Designing a minibinder for 6-hydroxypseudooxynicotine dehydrogenase subunit beta

The target is the beta subunit of the 6-hydroxypseudooxynicotine dehydrogenase complex.

Target sequence: MTSSKELVEVVMTVNQTEVTRTVEPRLTLADFIRDELDLTGTKLGCEHGVCGACTVLLEGEPVRSCCTLAVQAAGGTVQTVEELCRLPRGARLRESFKKHHALQCGFCTPGFLVTSYELLEDRDELTVEEARRELSGNICRCTGYQGIVAAVVEASGAD

The starting binder has 64 residues: PDPLDRLVRRAERGMARHPERKMARRNLLLALRFAKKFRASGQRALYDAQLEFAQRLFERDFAQ

Predicted starting complex, target first:
């Protein structure tokens, strides 16, 4: 197989800003976001797609950025927790997380915020059961999962 | 047999065995789609990297 040491140019929109970088083809989207763009709100937990800490929106869909290559996002749009928390829905989610004590360590929280942001895009309200089901792809070690679910349910009624 | 075509078949069987792994399925399908795109466009370095990456995702999440 040809070595991946050759560099390629990628152009994408991250948090409404067009960025261009020259990278190795094997660079993950998570490493691109954190190391090339210095957007460290995206956290790396397991780096194998299990915990969800690395979740970002790619073309509006949640992806585990540690399981996505930067070249896969070329020509597309990425939103990270930094942008989403500045938007009305994200700001409400962050305040609800704070109210329900879901912001304690911050390691798992960015992934939950991103996932919740997308979850609420097309929904007026969630039941606790629905929120538990939809958030089950993320693991929280430091912040009680129950608090996160409660925060998302409360925020779902505001749209 | 083409390695990507073989991987696609294995991935289909693995994903069928683990329907609960929705995010892993999404990531693998996306990786496979781009491997197909890079193969079709003759972008060899991107194809090699993308195929290897898709293989690793499959082995981790679906080869059990």
């Amino acid at each position: 197989m040809t070595s991946s040491k050759e560099l390629v140019e990628v152009v994408m929109t991250v948090n409404q800003t067009e960025v261009t970088r020259t990278v190795e083809p094997r660079l993950t989207l998570a490493d691109f976001i954190r190391d090339e763009l210095d957007l460290t709100g995206t956290k790396l937990g397991c780096e194998h797609g299990v915990c969800g800490a690395c979740t970002v929106l790619l073309e509006g869909e949640p992806v585990r950025s540690c399981c996505t290559l930067a070249v896969q996002a070329a020509g597309g749009t990425v939103q990270t927790v930094e942008e989403l928390c500045r938007l009305p829905r994200g700001a409400r989610l962050r305040e609800s997380f704070k109210k329900h004590h879901a912001l304690q360590c911050g390691f798992c929280t960015p992934g939950f915020l991103v996932t919740s942001y997308e979850l609420l895009e097309d929904r007026d309200e969630l039941t606790v059961e629905e929120a538990r089901r939809e958030l089950s792809g993320n693991i929280c070690r430091c912040t009680g999962y129950q608090g996160i679910v409660a925060a998302v349910v409360e925020a779902s009624g505001a749209d | 047999p083409d390695p990507l075509d073989r991987l696609v078949r294995r991935a289909e069987r693995g994903m069928a065995r683990h329907p609960e792994r929705k995010m892993a399925r999404r990531n693998l399908l996306l990786a496979l789609r781009f491997a197909k795109k890079f193969r079709a466009s003759g972008q060899r370095a991107l194809y090699d990297a993308q195929l290897e990456f898709a293989q690793r995702l499959f082995e981790r999440d679906f080869a059990q």

The site includes the target's strand residues V8 and E61 to R64, loop residues P25, R26, H48 and C66 to L69, and helical residues V71 and Q72. The binder faces it with its second and third helices. Each step edits the best design so far, called the parent, and is compared with it. All structures and binding effects here are computed, not measured.

Step 1. The predicted effect of L to V at position 30 on binding is detrimental. On the binder's second helix, L30 grazes target L58 and Q72, while the shorter valine grazes only Q72. Binder L46 also loses its packing against target P25. A smaller, branched side chain may support the neighboring interface less well. The parent stays.

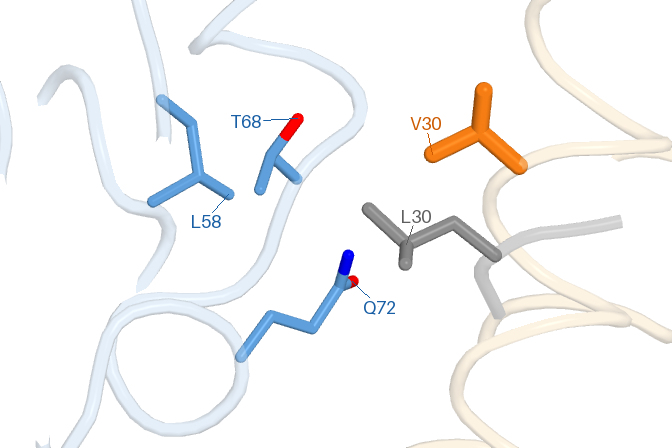
L to V at position 30 near target L58, T68 and Q72, with the old side chain gray, the new one orange and target residues blue. In every panel, a dashed line is a polar contact in that particular model; the text counts only contacts that most of the models share.

Step 2. The computed effect of F to H at position 34 with R to H at position 60 is positive. On the second helix, H34 keeps phenylalanine's packing against target Q72 and adds a hydrogen bond to its backbone. On the third, H60 still packs against target H48 but lacks arginine's hydrogen bond. Binder R26 and N27 gain packing on target P62 and R64, respectively. A polar ring plausibly suits Q72, but this step cannot separate the edits. Both carry forward.

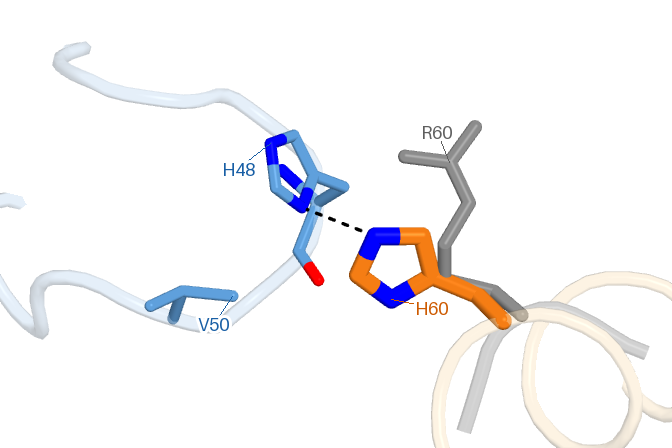
R to H at position 60, near target H48 and V50.

Step 3. In the variant with A to V at position 45, the binder's modelled hold is about unchanged. This third-helix alanine only brushes target P25, whereas valine packs against P25 and E6. Binder L46 loses P25, however, so the changes may cancel. Alanine stays.

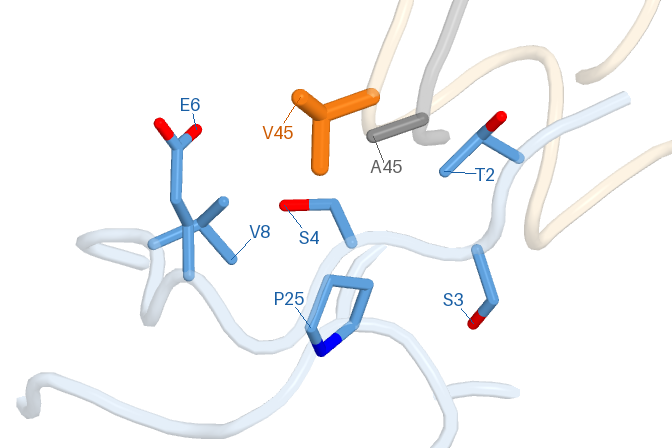
A to V at position 45, near target E6, V8 and P25.

Step 4. The sequence containing F to Y at position 53 is predicted to bind far more loosely. In the parent, this third-helix ring lies against target C67, T68 and L69. The variant cannot be placed reliably, so its contacts are unknown. Tyrosine's hydroxyl probably lacks room or a hydrogen-bond partner here. F53 stays.

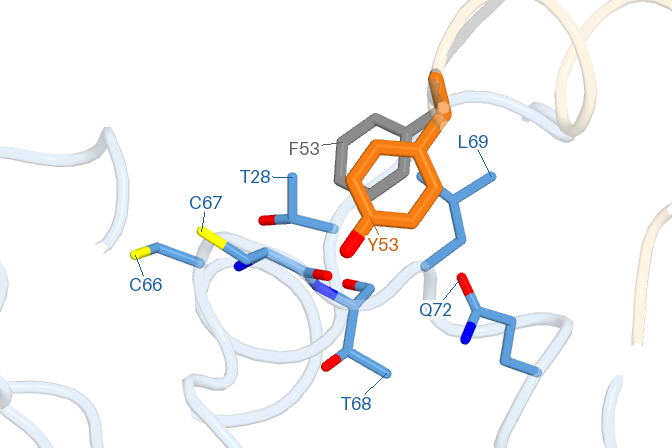
F to Y at position 53, overlaid on the parent's pose near target C67, T68 and L69.

Step 5. The expected effect of D to G at position 48 with Q to E at position 50 is strongly detrimental. In the parent's third helix, D48 has no lasting target contact, while Q50 packs against target Q72 and hydrogen-bonds to it. The variant yields no trustworthy arrangement. Glycine may loosen the helix, glutamate may bury a charge, or both. Neither edit is kept.

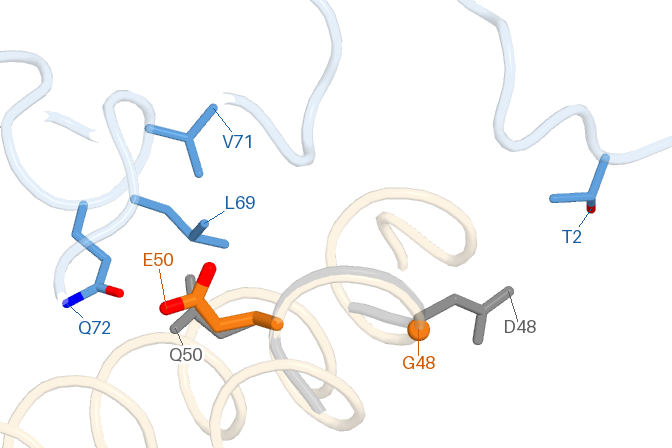
Q to E at position 50 and D to G at position 48, overlaid on the parent's pose near target T2, L69, V71 and Q72.

Step 6. The effect of Q to M at position 50 on predicted binding is positive. Methionine gives up the hydrogen bond to target Q72 but packs against both Q72 and L69. Binder H34 gains a hydrogen bond to the Q72 side chain, while binder R26 and N27 lose the packing gained in step 2. A nonpolar side chain seems to suit L69, with histidine serving as Q72's polar partner. M50 joins the parent.

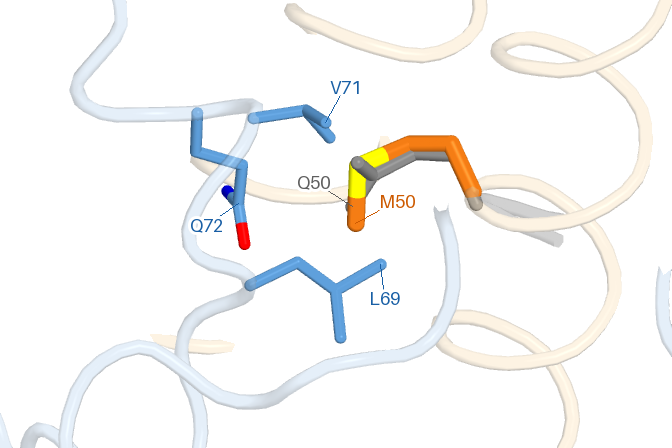
Q to M at position 50, near target L69, V71 and Q72.

Step 7. With L to A at position 57, the computed hold on the target is much weaker. The third-helix leucine rests on target C67, and alanine makes no sustained contact. Binder N27 gains hydrogen bonds to target T68 and the backbone of R64 and C67, but these apparently cannot replace the nonpolar packing. L57 stays.

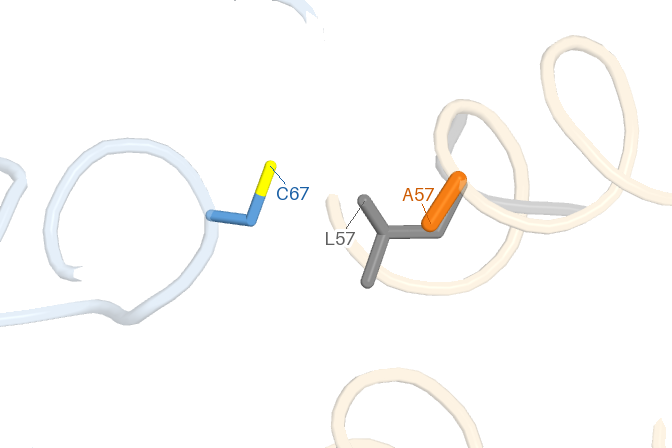
L to A at position 57, beside target C67.

Step 8. The sequence containing L to D at position 46 is expected to bind much more loosely. From the third helix, L46 contacts target V8, P25 and V71, a hydrophobic patch. No dependable pose emerges with aspartate, likely because this short, charged side chain would lose water without gaining a partner. The edit is dropped.

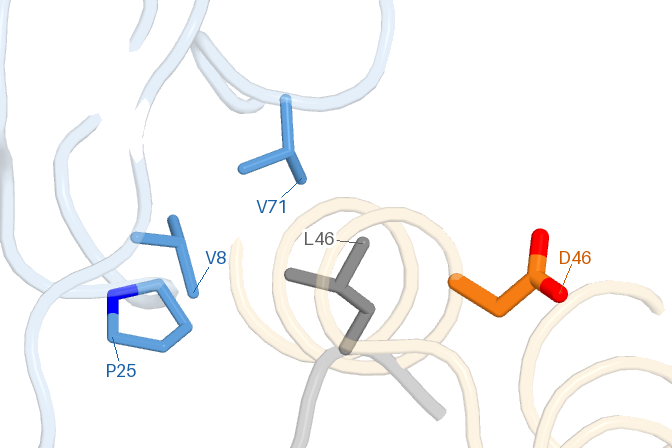
L to D at position 46, overlaid on the parent's pose near target V8, P25 and V71.

Step 9. The modelled effect of Y in place of L at position 46 is detrimental. Tyrosine keeps target V8 and V71, adds A74 and hydrogen-bonds to the backbone of E9, but leaves P25. Binder N27 also picks up target R64. Despite the new contacts, the patch appears to fit leucine better than a large ring. L46 stays.

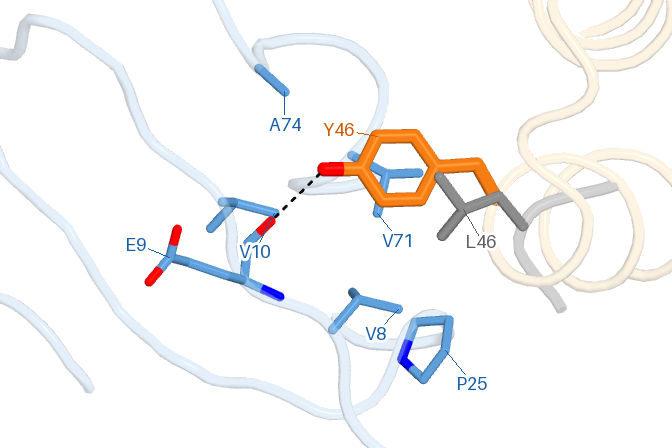
L to Y at position 46, near target V8, E9, P25, V71 and A74.

Step 10. The predicted effect of A to Q at position 49 with E to D at position 52 is neutral. On the third helix, Q49 keeps alanine's contact with target P25 and adds target R26, while the shorter D52 loses the salt bridge to that arginine. Elsewhere, binder K22 pairs with target E134 and binder M23 gains target P62 and V63, but binder F38 and L46 lose target V71 and V8, respectively. Gains and losses may balance, and the parent stays.

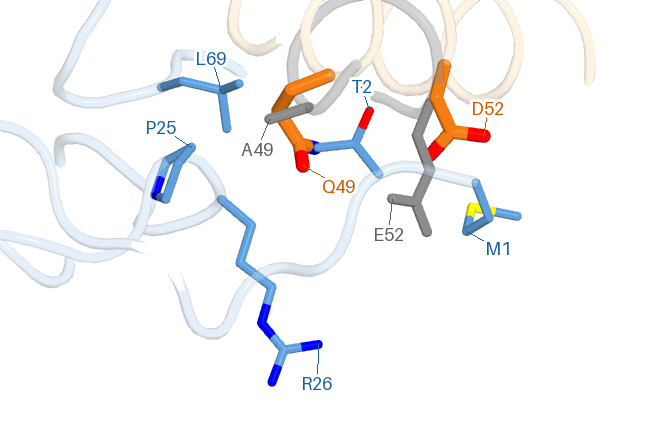
A to Q at position 49 and E to D at position 52, near target P25, R26 and L69.

Step 11. In the variant with M to A at position 23 and E to K at position 52, the expected hold is essentially unchanged. A23, on the second helix, packs against target R64 as methionine does. K52 loses the salt bridge to target R26. Binder R26 gains packing on target P62, and binder N27 hydrogen-bonds to the backbone of target R64 and C67. The salt bridge looks dispensable, though both tests involve a second edit. Neither change carries forward.

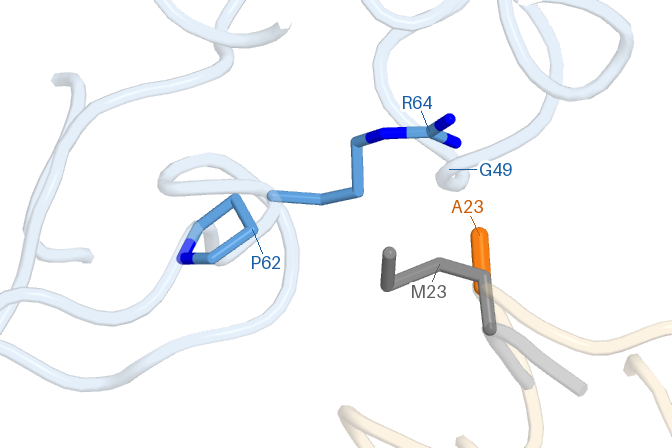
M to A at position 23, near target G49, P62 and R64.

Step 12. The sequence containing N to Q at position 27 is predicted to bind more tightly. In the parent's second helix, N27 only packs against target C67. Glutamine packs against R64 and C67 and hydrogen-bonds to their backbone and to T68, while binder M23 gains target V63. Asparagine forms such bonds in some variants, so glutamine's extra length may make them easier to achieve alongside good packing. Q27 joins the parent.

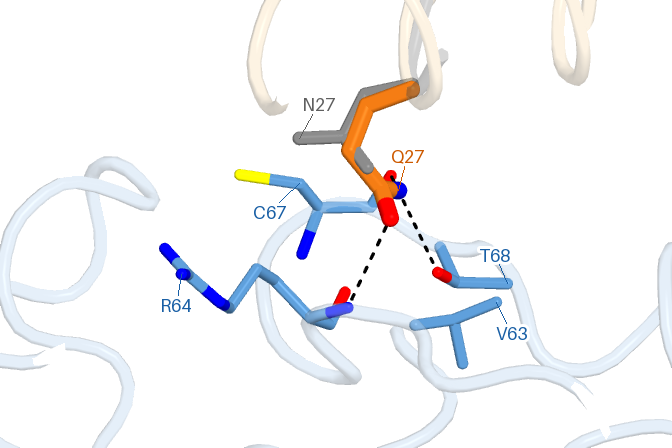
N to Q at position 27, near target V63, R64, C67 and T68.

Step 13. The computed effect of H to R at position 60 on binding is neutral. Both residues pack against target H48, and arginine adds a hydrogen bond to its backbone without evident benefit. This reversal suggests that H34 drives the gain in step 2, although the parent has changed since. H60 stays.

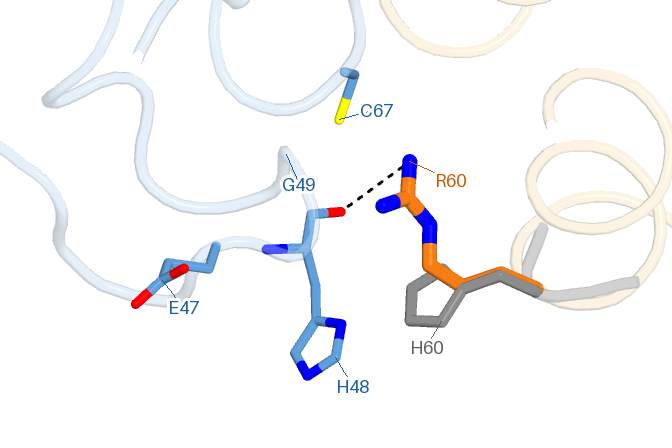
H to R at position 60, near target E47, H48 and G49.

Step 14. The effect of P to D at position 1 on modelled binding is neutral. Neither residue, at the binder's N-terminus, makes steady contact with the target, which probably explains the indifference. P1 stays.

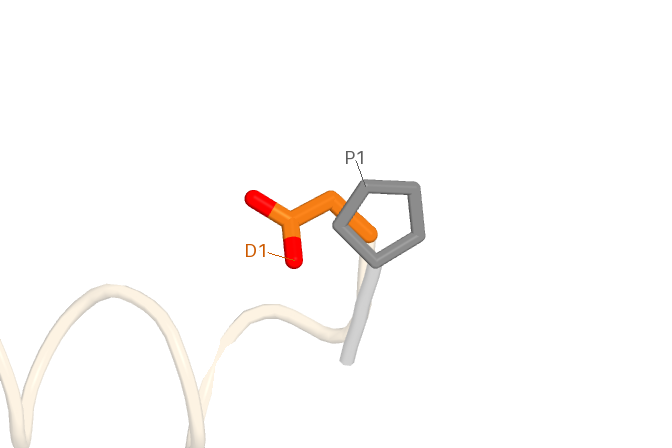
P to D at position 1, with no target residue close enough to draw.

Step 15. With E to G at position 20, the binder's predicted hold is about the same. This loop position has no persistent target contact either way. Binder M23 loses target V63, apparently at little cost. E20 stays.

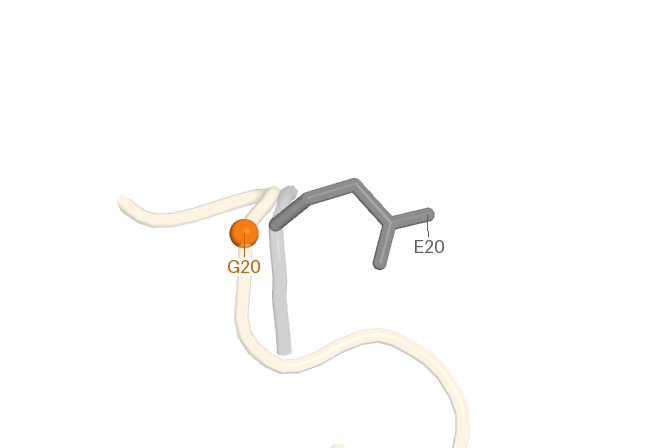
E to G at position 20, with no target residue within drawing range.

Step 16. The sequence containing M to I at position 23 is expected to bind about as tightly as the parent. Isoleucine keeps methionine's contact with target R64 but loses V63. Together with step 11, this suggests that the position tolerates nonpolar side chains of several sizes. M23 stays.

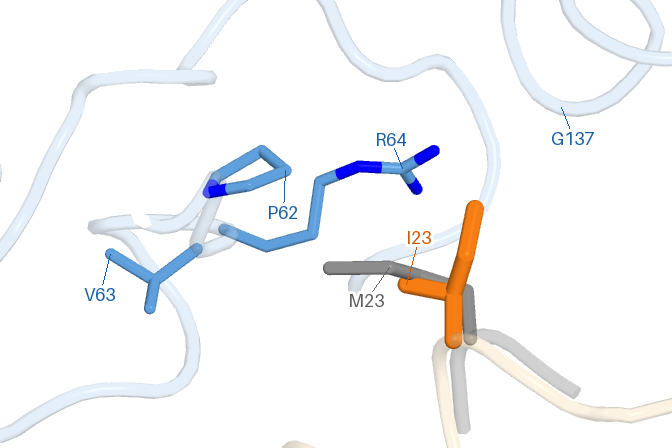
M to I at position 23, near target P62, V63 and R64.

The best design comes from step 12 and carries Q27, H34, M50 and H60. It is predicted to bind far better than the start, with a confidently modelled interface.

Final sequence: PDPLDRLVRRAERGMARHPERKMARRQLLLALRHAKKFRASGQRALYDAMLEFAQRLFEHDFAQ

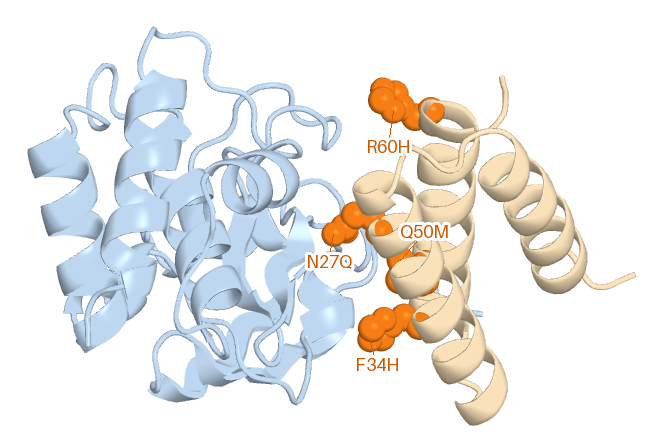
The final complex, with the target pale blue, the binder pale orange and side chains that differ from the start as orange spheres.

The predictions favor a well-fitted nonpolar face on the binder's third helix: L46 against target V8 and V71, M50 against L69 and Q72, F53 across C67 to L69, and L57 on C67. On the second helix, they favor leucine over valine at 30, glutamine at 27 to reach target T68 and the nearby backbone, and probably histidine at 34 to pair with target Q72. Binder R26 and F38 also contact the target but are never edited. Positions 1, 20, 23, 45 and 60 tolerate the changes tried, as do 49 and 52 within paired edits.

The predictions argue against aspartate or tyrosine at 46, tyrosine at 53, alanine at 57, and glycine at 48 combined with glutamate at 50. On this target, added hydrogen bonds appear to help only when the nonpolar fit is preserved.